# Swaps in a minibinder against an archaeal TIGR04076 family protein

A proline set within a helix marks this site on the target, a TIGR04076 family protein from Archaea. The binder has 91 residues.

Target sequence: MTRCKITVIKKTLYPELAKEYCQNEISPCPCFSEGQEFVCGLSKPEKFCDWAWRDIHPMVAVLLTGGNFSRGMFEGWMKDDRTMIGCCTDGVRPVIFRIERIEN

Starting binder: GKAEKFRMAVQFLEEYAPDMTLPIEELKKLLEEAEAAEEAAGSDEIEEEDAEEINRRLRKIVRYIMENAGKFKVSPFMIMLFIEMIKGIMN

Predicted structure:
Amino acid sequence: MTRCKITVIKKTLYPELAKEYCQNEISPCPCFSEGQEFVCGLSKPEKFCDWAWRDIHPMVAVLLTGGNFSRGMFEGWMKDDRTMIGCCTDGVRPVIFRIERIEN
Amino acid sequence: GKAEKFRMAVQFLEEYAPDMTLPIEELKKLLEEAEAAEEAAGSDEIEEEDAEEINRRLRKIVRYIMENAGKFKVSPFMIMLFIEMIKGIMN
């Protein structure tokens, strides 16, 4: 059965943006831990942040149906046809995800 | 099998681009046909001639989405992802 594995590979923070534009001190995203993994089909895995899910869900769908981010219109992007790198849309402290098609 | 992929595509488009009514309707027809064929055959495998007809209909959907991209209430990036999702089914 084809699934996706989603790995939190980096929690970021742009302190210069936080200092200039945010009202308060900002810490990295509290919703995820680096190294955290989720395995899913087309539905959001339990405990995955709803906001981040909507940002990466289309990439999950592409991989689950057999699409890729390395050939055709994505030529020159990902190194292999089973991987995509996504992020949530928090511009001050984005979380970076590795999304991989896997067979269970 | 192809039925599972059609089901995923319908579910995804209904959630994110419900105004793509013609693509969604055609994918639902393909889903019903794939479900019937898989039931009759007792497997997820489909005949090569049927696979080519399915791919022809999927290419028509892709062409329709590309030709009408500016009319849908989604970003150009989302259009690319929808197209790649559908192309994935052809493989």

That proline, target Pro58, lies in a helical stretch from Arg54 to Thr65, flanked by loops bearing Leu42, Asn68, Met73 and Phe74. The binder meets this surface with helices 1 and 4. All structures and outcomes here are computed predictions, unverified by measurement. Each mutant is compared with the parent, the best design so far.

## 1. Met8His

Binder Met8, in helix 1, rests against target Leu42 and Leu64. Checked in silico, histidine looks like a downgrade. The mutant cannot be placed reliably, but a polar ring plausibly suits these leucines less well than methionine does.

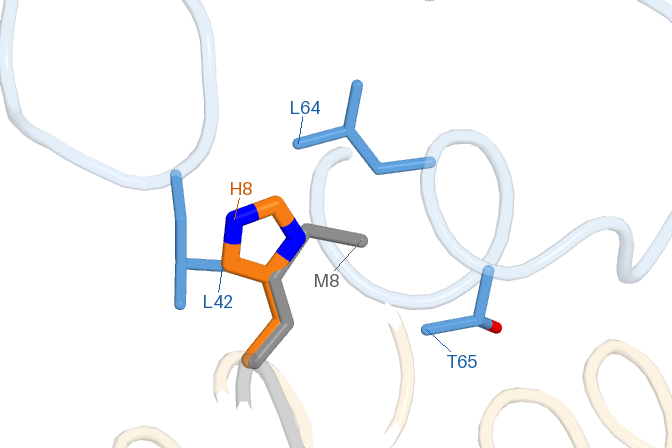
Met8His overlaid on the parent's pose, with the old side chain gray, the new one orange, and target Leu42, Leu64 and Thr65 blue. Only one of the repeated predictions is pictured each time, with dashes for its possible hydrogen bonds; some don't hold up in repeat predictions, and the text doesn't count them.

## 2. Phe77Arg

Binder Phe77, in helix 4, contacts target Met59. With arginine, predicted binding is far tighter, and this mutant becomes the parent. Arg77 only grazes target Met59 and Met84, while binder Met85 picks up target Ala61. These contacts do not readily explain so large a gain.

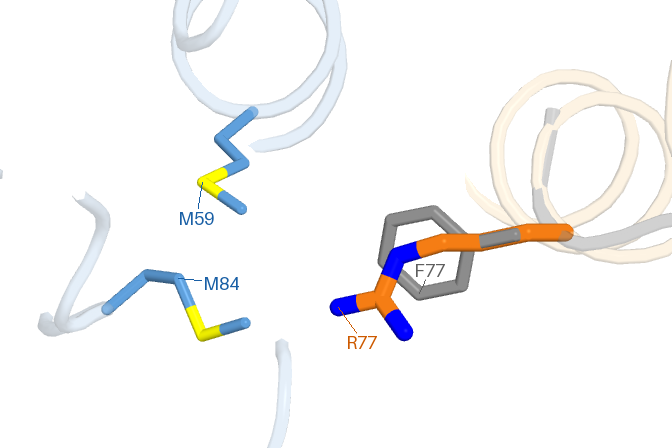
Phe77Arg beside target Met59 and Met84.

## 3. Met80His and Glu84Ala

In helix 4, binder Met80 touches target Met73 and Phe74. Binder Glu84 lies against target Val62, Gly67, Asn68, Met73 and Phe74, hydrogen bonding to the backbone and side chain of Asn68. Together, the swaps make modelled binding far worse. His80 keeps only target Met73, and Ala84 only target Val62. A lost grip on the loop is the likely cause, though neither swap is isolated.

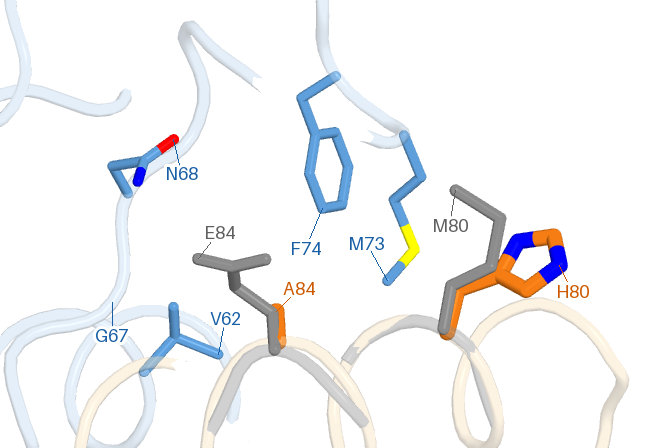
Met80His and Glu84Ala with target Val62, Gly67, Asn68, Met73 and Phe74.

## 4. Glu84Asp

Consider shortening binder Glu84, the partner of target Asn68, by one carbon. Predicted affinity falls sharply. Asp84 keeps the backbone hydrogen bond but loses the bond to the Asn68 side chain, along with target Gly67 and Met73. Binder Lys5 also loses its bond to target Thr65. With charge unchanged, reach seems to matter.

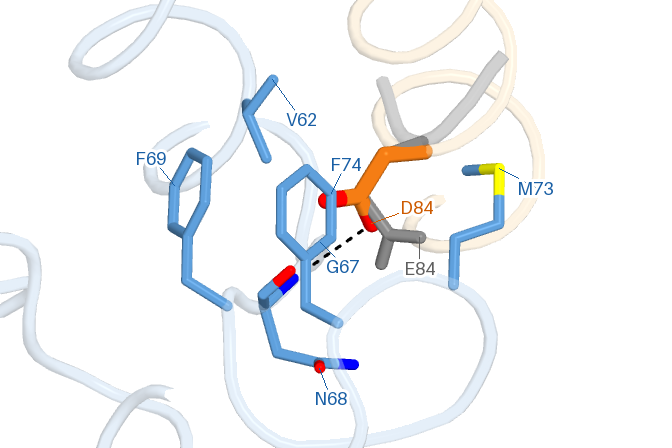
Glu84Asp with target Val62, Asn68, Met73 and Phe74.

## 5. Glu84Leu

Leucine puts a nonpolar group where binder Glu84 meets target Asn68. In silico, it looks like a downgrade. Leu84 touches target Val62, Phe69, Met73 and Phe74 but cannot bond to Asn68, and binder Ile83 leaves target Met73. Hydrophobic contact apparently does not repay the lost hydrogen bonds.

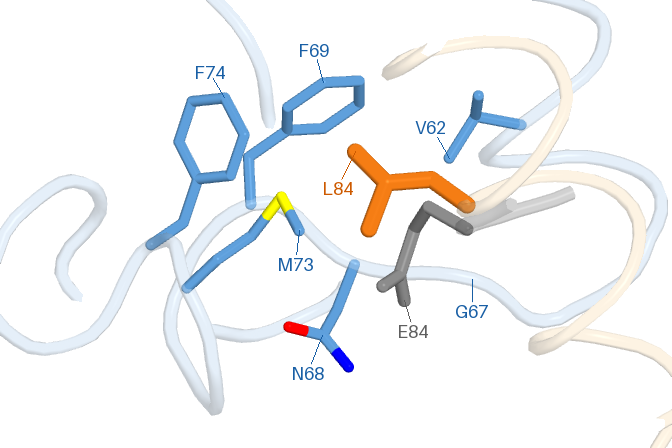
Glu84Leu with target Val62, Asn68, Phe69, Met73 and Phe74.

## 6. Glu15Asp

Binder Glu15, in helix 1, forms a salt bridge with target Arg54. The aspartate mutant is predicted to bind more loosely. Asp15 merely brushes target Arg54 and His57, probably because its carboxylate falls short of a good ion pair.

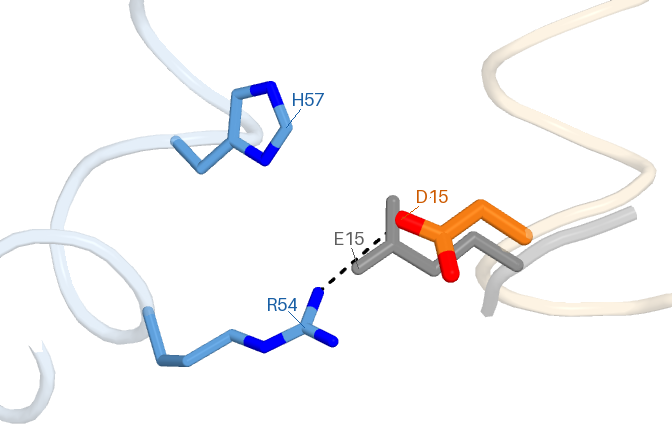
Glu15Asp near target Arg54 and His57.

## 7. Arg77Phe and Glu84Gln

Binder Arg77, skimming target Met59 and Met84, reverts to phenylalanine, while binder Glu84, bonded to target Asn68, becomes a neutral amide. The pair makes computed binding far worse. Phe77 regains target Met59. Gln84 holds the Asn68 backbone but loses its side chain, as well as target Gly67 and Met73. Undoing the earlier gain could explain the drop, so glutamine's share is unknown.

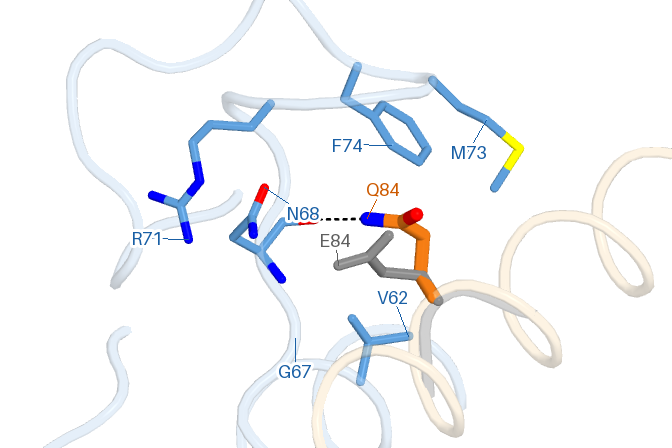
Glu84Gln with target Val62, Gly67, Asn68, Met73 and Phe74.

## 8. Phe6Ile

Consider isoleucine for binder Phe6, a helix 1 residue with no lasting target contact. Predicted affinity rises, and the swap joins Arg77 in the parent. Ile6 also stays off the target. Binder Asn91 gains a hydrogen bond to the backbone of target Gly66, while binder Lys5 loses its bond to target Thr65. The effect seems indirect, and the contacts leave its cause open.

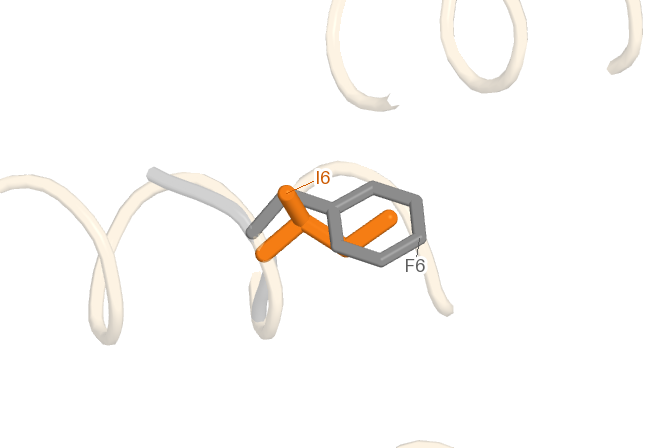
Phe6Ile, with no target residue near enough to draw.

## 9. Glu84Val

Binder Glu84 still spans target Val62 and the Asn68 loop. Checked computationally, valine looks like a step down. Val84 retains only target Met73 and Phe74. As with the other replacements here, incomplete or absent bonding to Asn68 is a likely cost.

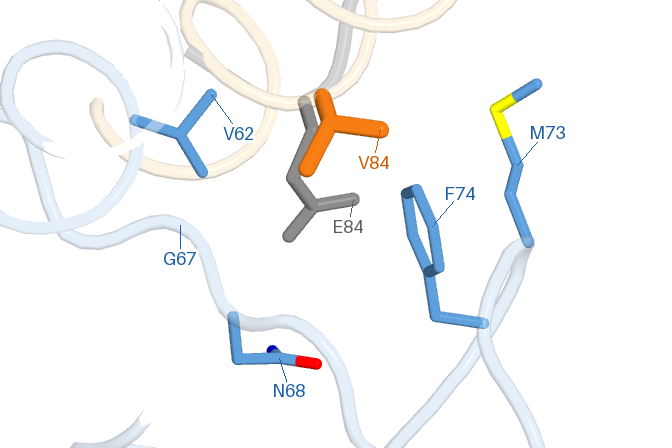
Glu84Val with target Val62, Gly67, Asn68, Met73 and Phe74.

## 10. Lys5His

Binder Lys5, in helix 1, leans on target Thr65. With histidine, the binder is expected to hold more loosely. His5 still touches Thr65, and binder Met8 now does too, so the contacts offer no clear explanation.

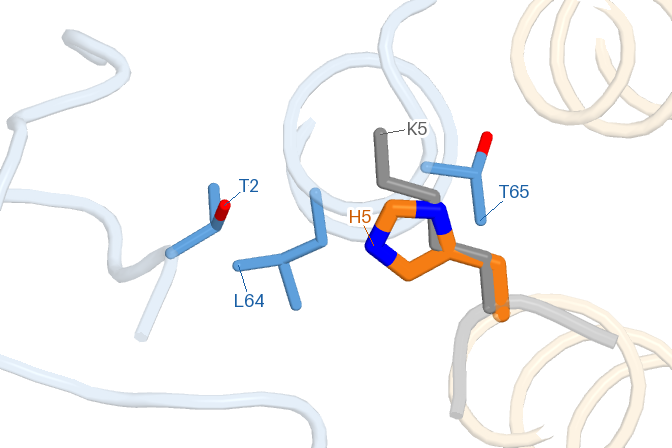
Lys5His near target Thr2, Leu64 and Thr65.

## 11. Phe12Val and Val74Ser

Binder Phe12, in helix 1, covers target His57, Pro58 and Ala61, while binder Val74 sits in a loop without persistent target contact. The swaps make predicted binding better, and both are carried forward. Val12 touches target Leu42 instead, and Ser74 stays off the interface. Binder Lys5 regains its bond to the backbone of target Thr65, which binder Met8 also reaches. A smaller residue may let helix 1 settle, or serine may suit the loop; the credit cannot be divided.

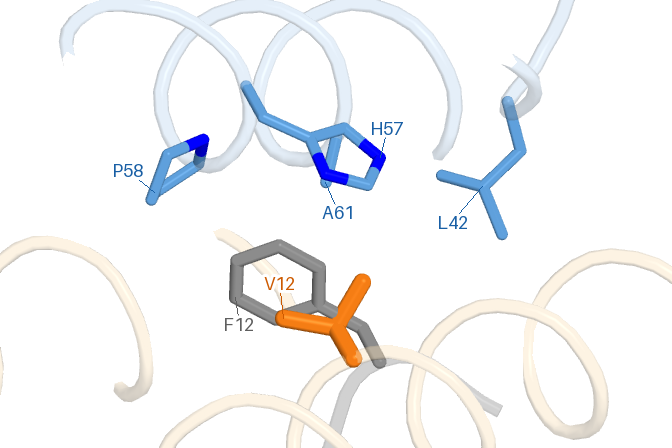
Phe12Val with target Leu42, His57, Pro58 and Ala61.

## 12. Val12Leu and Tyr16Gly

Consider enlarging binder Val12, beside target Leu42, while stripping the side chain from binder Tyr16, which lies against target His57 and hydrogen bonds to it. Modelled affinity drops steeply. Leu12 reaches target His57, Pro58 and Ala61, but Gly16 makes no stable contact. Losing the tyrosine and placing flexible glycine in helix 1 could both hurt, although leucine may contribute.

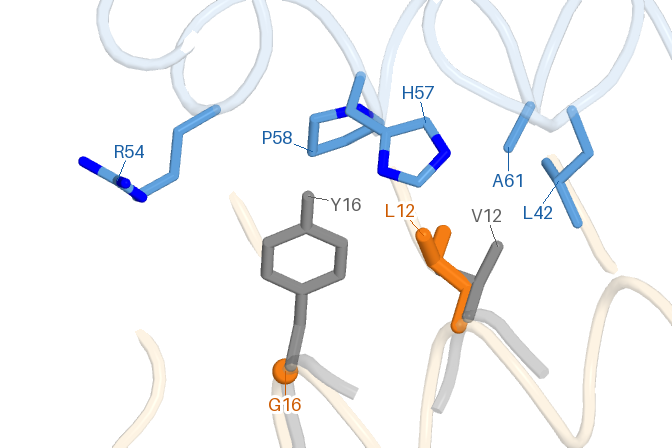
Val12Leu and Tyr16Gly with target Leu42, Arg54, His57, Pro58 and Ala61.

## 13. Leu81Val

Binder Leu81, in helix 4, nestles among target Pro58, Val62 and Phe69. In silico, valine looks like a wash, so the parent stays. Val81 keeps only Pro58, which binder Phe82 now also touches, perhaps offsetting the lost packing.

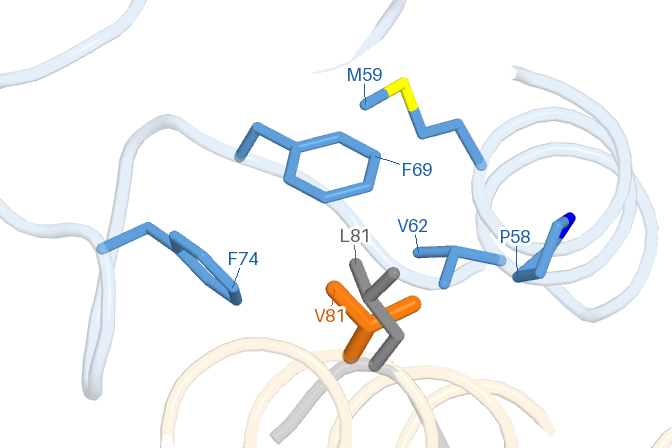
Leu81Val with target Pro58, Met59, Val62, Phe69 and Phe74.

## 14. Met78Leu and Ile83Tyr

In helix 4, binder Met78 meets target Pro58, and binder Ile83 meets target Met73. This mutant is predicted to bind far more loosely. Leu78 scarcely reaches Pro58, and Tyr83 keeps Met73 while binder Glu84 loses it. Leucine's shorter reach, tyrosine's bulk or both could be responsible.

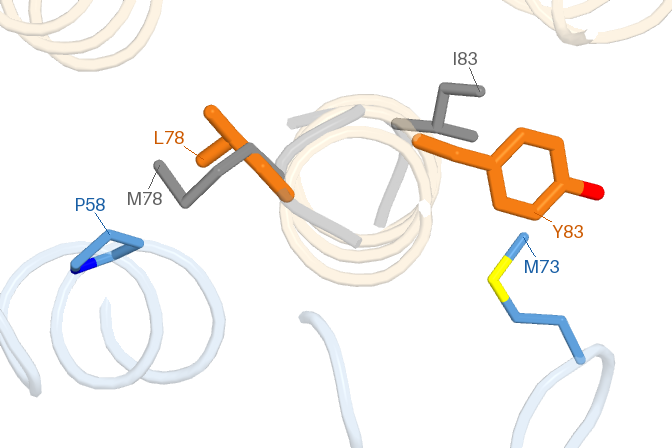
Met78Leu and Ile83Tyr with target Pro58 and Met73.

## 15. Met80Ile and Ile89Asn

Binder Met80 contacts target Met73 and Phe74. Further along helix 4, Ile89 rests on target Thr65, their backbones hydrogen bonded. The swaps make computed binding far worse. Ile80 keeps its partners, but Asn89 loses the bond and hardly meets Thr65. That points toward position 89 without isolating it.

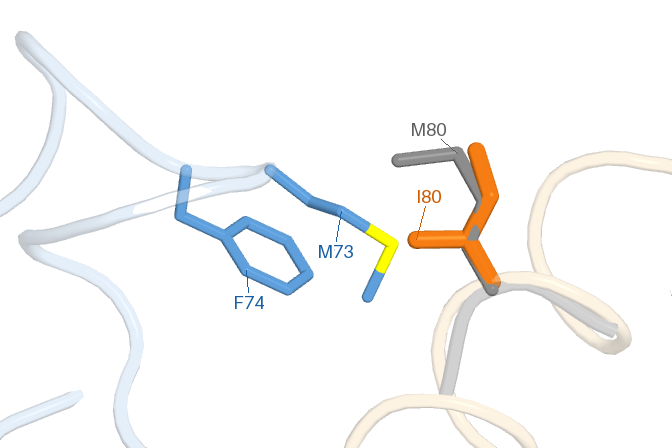
Met80Ile beside target Met73 and Phe74.

## 16. Tyr16Gln

Consider glutamine for binder Tyr16, the partner of target His57. Predicted affinity is greatly lowered. Gln16 leaves His57, bonding instead to the backbone of target Arg54 and touching target Pro58. Tyrosine's combination of ring and hydroxyl at His57 appears worth more than these new contacts.

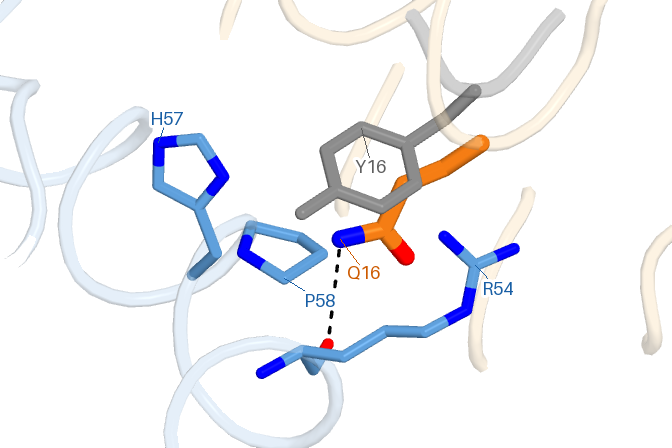
Tyr16Gln with target Arg54, His57 and Pro58.

## 17. Met8Val

Binder Met8 now spans target Leu42, Leu64 and Thr65. Checked in silico, valine looks like a downgrade. Val8 trades target Leu64 for Ala61 and keeps the rest. Together with the histidine result, this suggests that a long, flexible, nonpolar chain best bridges the leucines.

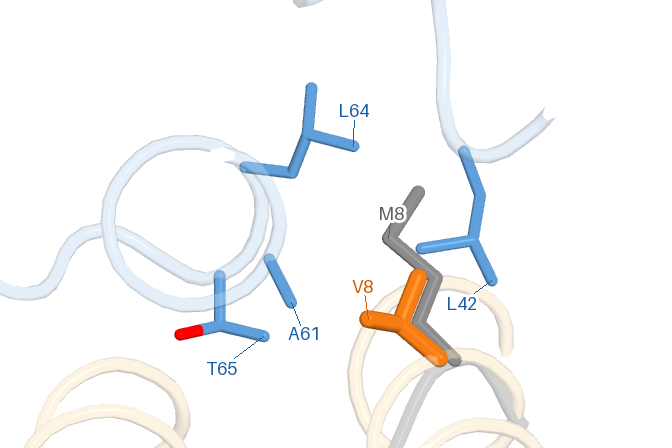
Met8Val with target Leu42, Ala61, Leu64 and Thr65.

## What the predictions favor

The best design carries Phe6Ile, Phe12Val, Val74Ser and Phe77Arg. It is predicted to bind far better than the start, with a confidently modelled interface.

Final binder: GKAEKIRMAVQVLEEYAPDMTLPIEELKKLLEEAEAAEEAAGSDEIEEEDAEEINRRLRKIVRYIMENAGKFKSSPRMIMLFIEMIKGIMN

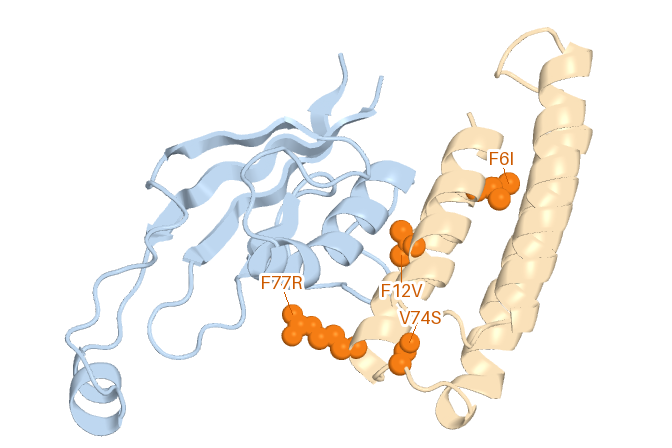
The final complex, with the target pale blue, the binder pale orange and side chains that differ from the start as orange spheres.

On binder helix 4, the predictions favor glutamate at 84, long enough to bond with both the backbone and side chain of target Asn68. Around it, nonpolar binder Met78, Met80, Ile83, Met85 and Ile89 cover target Pro58, Val62, Thr65, Met73 and Phe74, though none is tested alone. Binder position 81 tolerates leucine or valine.

On binder helix 1, they favor tyrosine at 16 against target His57, methionine at 8 across target Leu42 and Leu64, and lysine at 5 beside target Thr65. Glutamate is preferred to aspartate at binder position 15, although its salt bridge is not among the final contacts.

The predicted gains come from binder Arg77 at the rim, Ile6 away from the interface, and Val12 paired with Ser74. The changes to avoid are shorter or nonpolar side chains at binder position 84, loss of the tyrosine at 16, and a short or polar residue at 8.